User: The target is shikimate kinase from Caldimicrobium sp.

Target sequence: MKKTWDKIILIGFRGAGKTTLGKLLAERLNLPFLDLDDEVQRRVGLSIKEMVERYGWSYFREREREVLEDLIEKKGCVLALGGGSVLHEDLMEKLRNRAFIIYLKISPATAIKRISKDSKSEQTRPSLSDLSLVEEVERVIKERAPLYEKYADIIIEADRGDIDTLFKEILKHLEDVPWR

Starting binder sequence: MSEEEEEEGGLSEEDRKELLELTKEALEKAKKEGKLDLKILRKILKILSKSKSIKYSDPIEAFIYVHIHGGTEESDVRYAIKSLEELIEILEKQ

Advisor: Every structure and binding outcome here comes from computational prediction, not from measurement.

User: What happens with histidine in place of the binder's Ser49 and valine in place of Ala62?

Advisor: Predicted affinity falls. In the parent sequence, Ser49 in helix 3 rests against the target's Arg139, and Ala62 in helix 4 against its Trp57. The mutant has no reliable pose. Larger side chains may crowd these spots, though either replacement could be responsible.

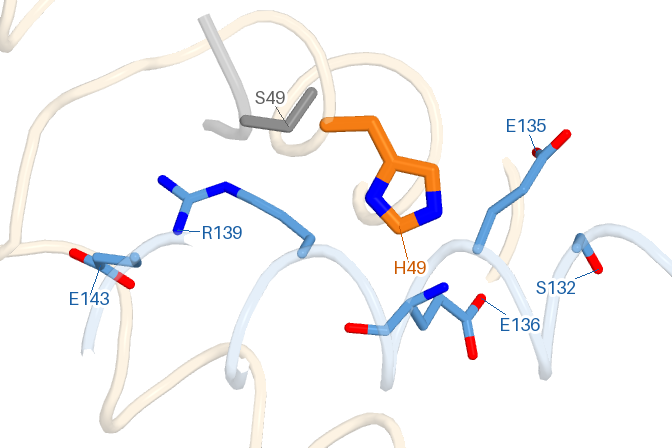
Histidine in place of Ser49 near Glu136 and Arg139, with the old side chain gray, the new one orange and target residues blue. Dashes in these pictures mark polar contacts in a single prediction; some don't hold up in repeat predictions, and the text doesn't count them.

User: And arginine in place of Lys46, with leucine in place of Asp76?

Advisor: The modelled interface deteriorates, leaving the binder's placement uncertain. Lys46 only grazes the target's Glu136 and Arg139, and arginine keeps its charge. Asp76 in helix 5 forms a salt bridge with the target's Lys49, which leucine cannot do, so that is the likelier cause.

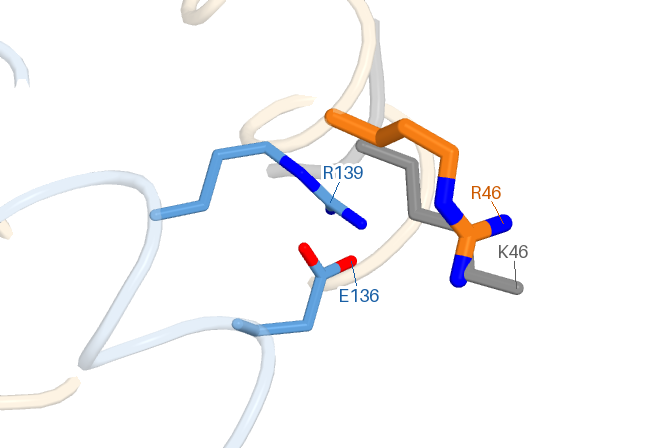
Arginine in place of Lys46, overlaid on the parent pose beside the target's Glu136 and Arg139.

User: What about tyrosine in place of Ile60 and phenylalanine in place of Glu73?

Advisor: This mutant comes out behind in the prediction. Ile60 makes a hydrophobic contact with the target's Val140, while Glu73, in a loop, has no lasting partner. A tyrosine ring may fit poorly there, but without a dependable pose that remains a guess.

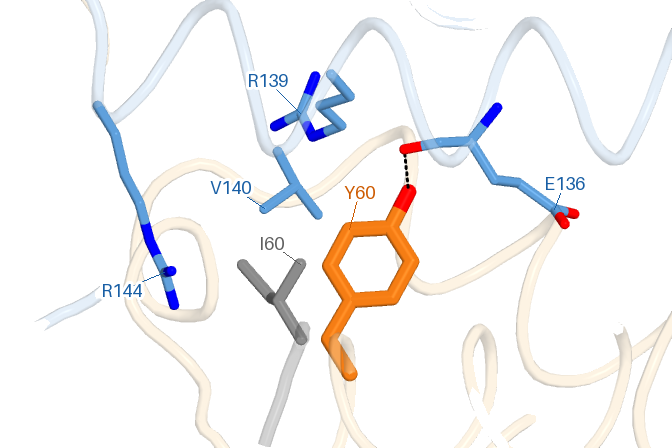
Tyrosine in place of Ile60, near the target's Arg139, Val140 and Arg144.

User: Suppose phenylalanine goes in place of both His67 and His69.

Advisor: The modelled interaction gets weaker, and no clear binding arrangement emerges. His67 lies against the target's Leu133, and His69 hydrogen bonds to its Ser119. Phenylalanine keeps a ring but lacks the nitrogens for that bond, which may contribute.

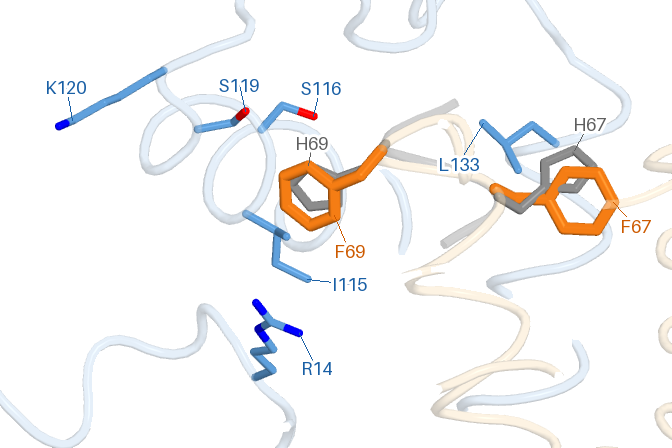
Phenylalanine in place of His67 and His69, near the target's Ile115, Ser119 and Leu133.

User: How about aspartate in place of Glu61 and glycine in place of Ala80?

Advisor: Predicted affinity rises, and this mutant becomes the parent sequence. Glu61 in helix 4 pairs with the target's Arg14, whereas the shorter aspartate pairs with both Arg14 and Arg144. Position 80 has no steady contact either way. The binder's Arg42 also gains a salt bridge to Glu136 and a hydrogen bond to Ser132's backbone. Better charge pairing is a plausible reason, though glycine's share is unknown.

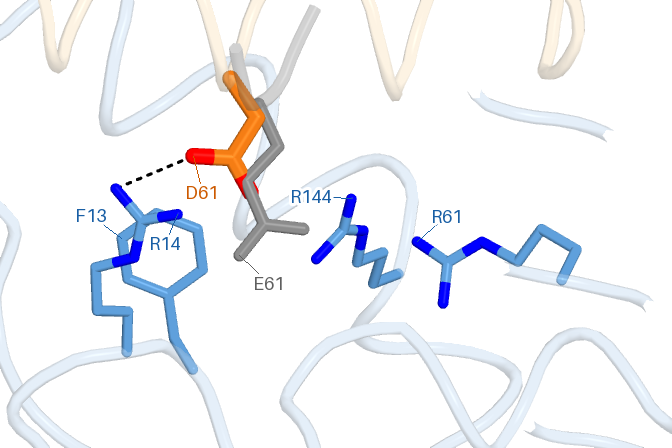
Aspartate in place of Glu61, with the target's Arg14, Arg61 and Arg144.

User: What does arginine in place of Tyr56 do, alongside aspartate in place of Arg78?

Advisor: The pair is computed to be strongly unfavorable, with no trustworthy pose. Arg78 forms a salt bridge with the target's Glu53, and aspartate would turn attraction into repulsion. Tyr56 has no steady target contact, but arginine there could add positive charge near an arginine-rich surface.

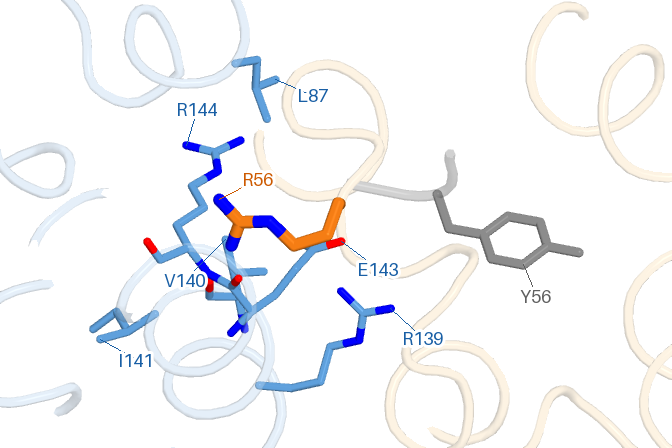
Arginine in place of Tyr56, overlaid on the parent pose near the target's Arg139, Val140 and Arg144.

User: And histidine in place of Leu36 alone?

Advisor: Predicted affinity drops. Neither residue at this loop position holds a contact with the target. Elsewhere, the binder's Arg42 loses its bridge to Glu136 while helix 4 gains some packing, so the contacts offer no clear explanation.

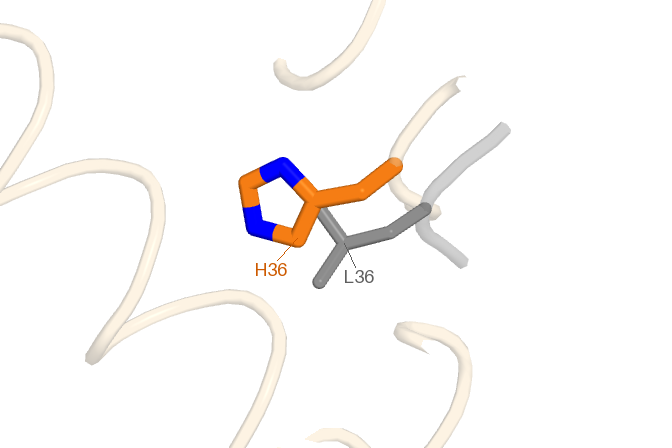
Histidine in place of Leu36, with no target residue close enough to show.

User: What about aspartate in place of both Ser51 and Ser57?

Advisor: Predicted affinity is essentially unchanged, so the parent sequence stays. Position 57 trades a hydrogen bond with the target's Arg144 for a salt bridge, perhaps an even exchange. Loop position 51 merely brushes the target, at Arg139 before and Glu143 after.

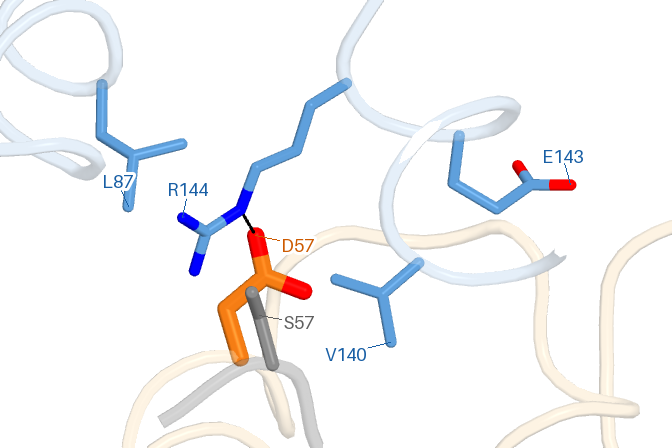
Aspartate in place of Ser57, near the target's Leu87 and Arg144.

User: Next is tyrosine in place of Leu45, with isoleucine in place of Tyr79.

Advisor: The modelled interface deteriorates. Tyr79 in helix 5 lies across the target's Lys49, Val52 and Trp57; isoleucine keeps the first two but touches Glu53 instead of Trp57. Tyr45 settles against the target's Glu136, and the binder's Arg42 loses its bonds to Glu136 and Ser132. Either loss could matter.

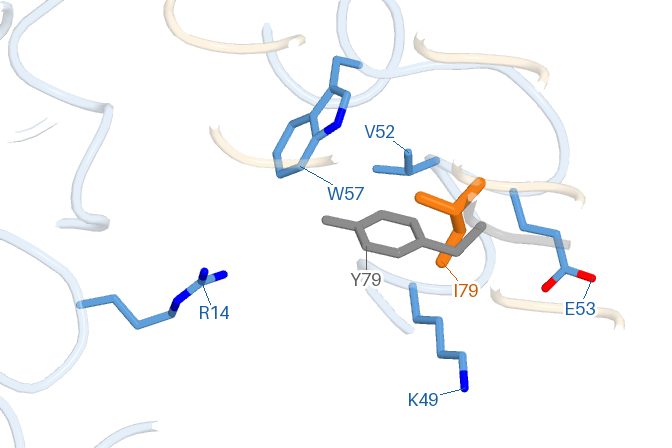
Isoleucine in place of Tyr79, with the target's Lys49, Val52, Glu53 and Trp57.

User: Does arginine in place of Lys82 change anything?

Advisor: It comes out ahead in the prediction and is carried forward. Lysine in helix 5 rests on the target's Val52, Glu53 and Gly56. Arginine keeps these, adds Tyr55, and hydrogen bonds to the backbone of Arg54 and Tyr55. With the charge unchanged, the gain probably comes from its broad guanidinium group, which can reach several backbone oxygens.

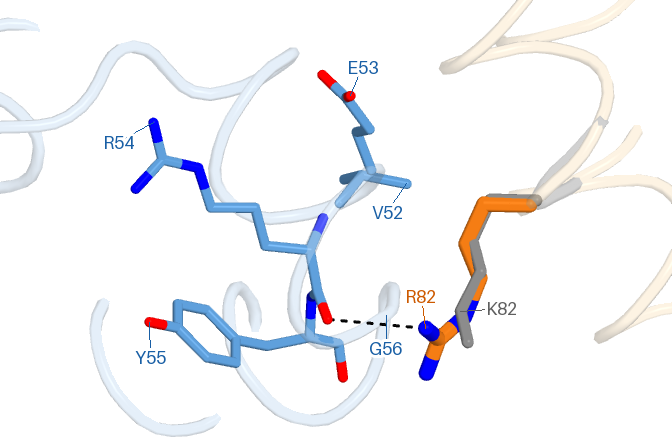
Arginine in place of Lys82, beside the target's Val52 through Gly56.

User: What about serine in place of Tyr56 and lysine in place of His69?

Advisor: Predicted affinity falls sharply. His69 now packs against the target's Ile115 and Ser119 and hydrogen bonds to the backbone of both. Lysine retains only the bond to Ile115. Position 56 still lacks a steady contact, while the binder's Arg42 and Arg82 each lose a backbone bond.

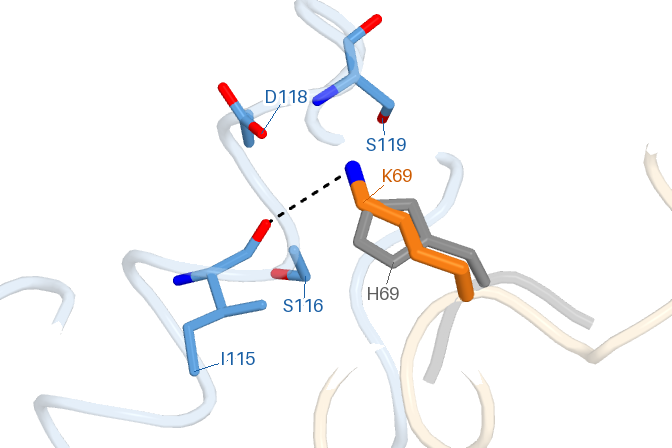
Lysine in place of His69, near the target's Ile115, Ser116 and Ser119.

User: And lysine in place of His69 by itself?

Advisor: The modelled interaction gets weaker, though less drastically. Lysine only skims the target around Ile115 and Ser119, without histidine's hydrogen bonds, suggesting that the compact polar ring fits better than a flexible chain. The comparison also implies that serine at 56 adds its own cost, perhaps by loosening the binder's fold.

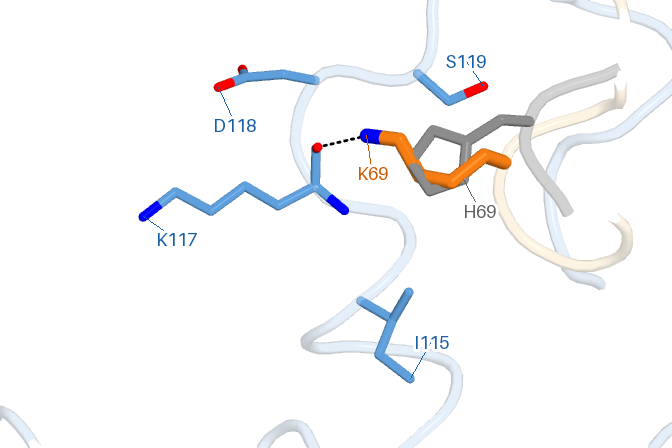
Lysine in place of His69, beside the target's Ile115, Asp118 and Ser119.

User: How does threonine in place of Arg42 fare, with lysine in place of Glu86?

Advisor: The combination is computed to be unfavorable. From helix 3, Arg42 bonds to the target's Ser132 and Glu136, whereas short, neutral threonine hardly reaches Ser132. Glu86 accepts a hydrogen bond from the backbone of the target's Trp57; lysine cannot, and keeps only some packing. Both losses may count.

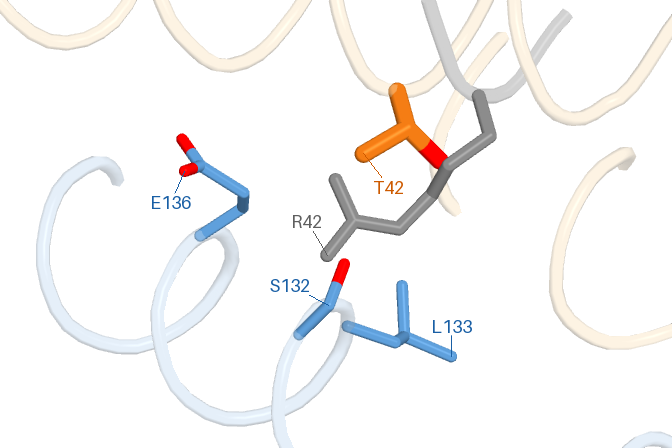
Threonine in place of Arg42, near the target's Ser132, Leu133 and Glu136.

User: What about arginine in place of His69 and serine in place of Tyr79?

Advisor: This mutant comes out far behind in the prediction. Arg69 gives up histidine's backbone bonds and sits near the target's Lys49, a like charge. Ser79 scarcely touches the target, giving up tyrosine's packing on Lys49, Val52 and Trp57. Repulsion and lost packing probably compound each other.

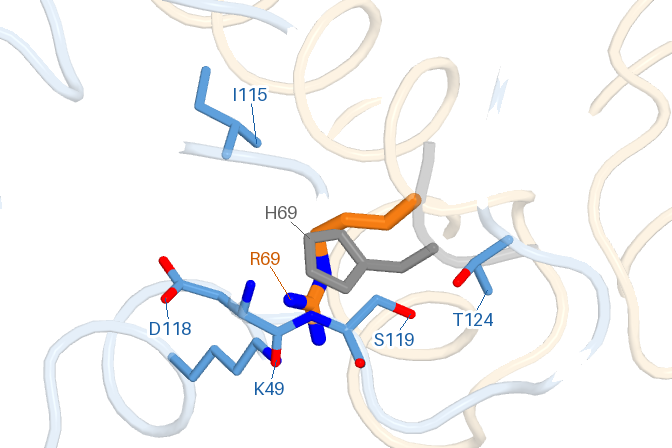
Arginine in place of His69, with the target's Lys49, Ile115 and Ser119.

User: And tryptophan in place of Ile54, with methionine in place of Tyr79?

Advisor: The modelled interface improves greatly, and both replacements are kept. From its loop, Ile54 touches only the target's Leu87, while tryptophan spreads across Val86, Leu87, Arg144 and Leu147. Methionine preserves tyrosine's contacts with Lys49, Val52 and Trp57, and the binder's Tyr65 gains a hydrogen bond to Lys49 as Ser75 loses one. Fuller coverage of a hydrophobic patch by tryptophan seems the likeliest reason, but neither replacement appears alone.

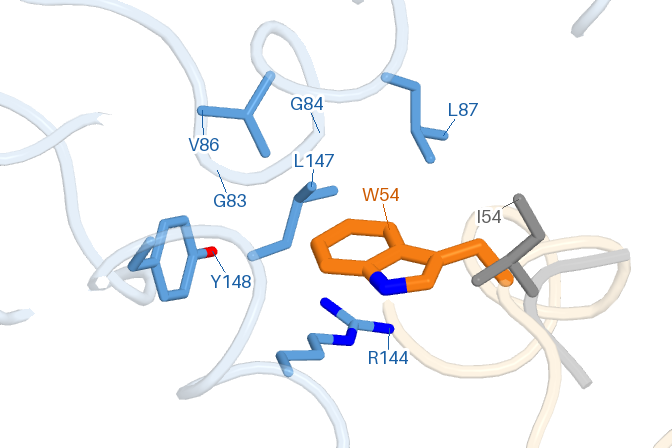
Tryptophan in place of Ile54, among the target's Val86, Leu87, Arg144 and Leu147.

User: Which design is best overall?

Advisor: That last mutant, with Trp54, Asp61, Met79, Gly80 and Arg82. It is far ahead of the start in the prediction, with a confidently modelled interface.

Final binder sequence: MSEEEEEEGGLSEEDRKELLELTKEALEKAKKEGKLDLKILRKILKILSKSKSWKYSDPIDAFIYVHIHGGTEESDVRMGIRSLEELIEILEKQ

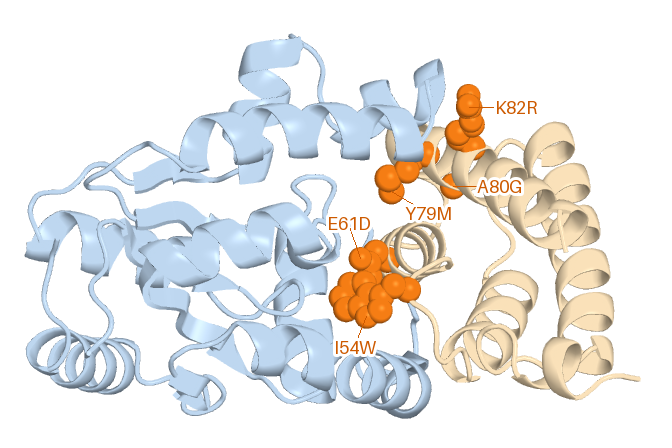
The final complex, with the target pale blue, the binder pale orange and side chains that differ from the start as orange spheres.

User: So what does this target want from a binder?

Advisor: The predictions favor a large aromatic at binder position 54, against the target's Val86, Leu87 and Leu147, and a long, largely nonpolar side chain at 79 that reaches Trp57. Aliphatic residues at 60, 64 and 68 cover the target's Val140, Val137 and Ile115.

Around these, they favor complementary charges: the binder's Asp58, Asp61 and Asp76 face Arg61, Arg144 and Lys49, and its Arg42 and Arg78 face Glu136 and Glu53. His69, Arg82 and Glu86 bond to the target's backbone. Single replacements support histidine over lysine at 69 and arginine over lysine at 82, while the other preferences rest on paired replacements or contacts alone.

They disfavor long cationic residues at 69 and, more tentatively, broken salt bridges, short side chains at 79 and added bulk at 49, 60 or 62. Leu36 and Tyr56 also seem worth keeping, although neither steadily touches the target.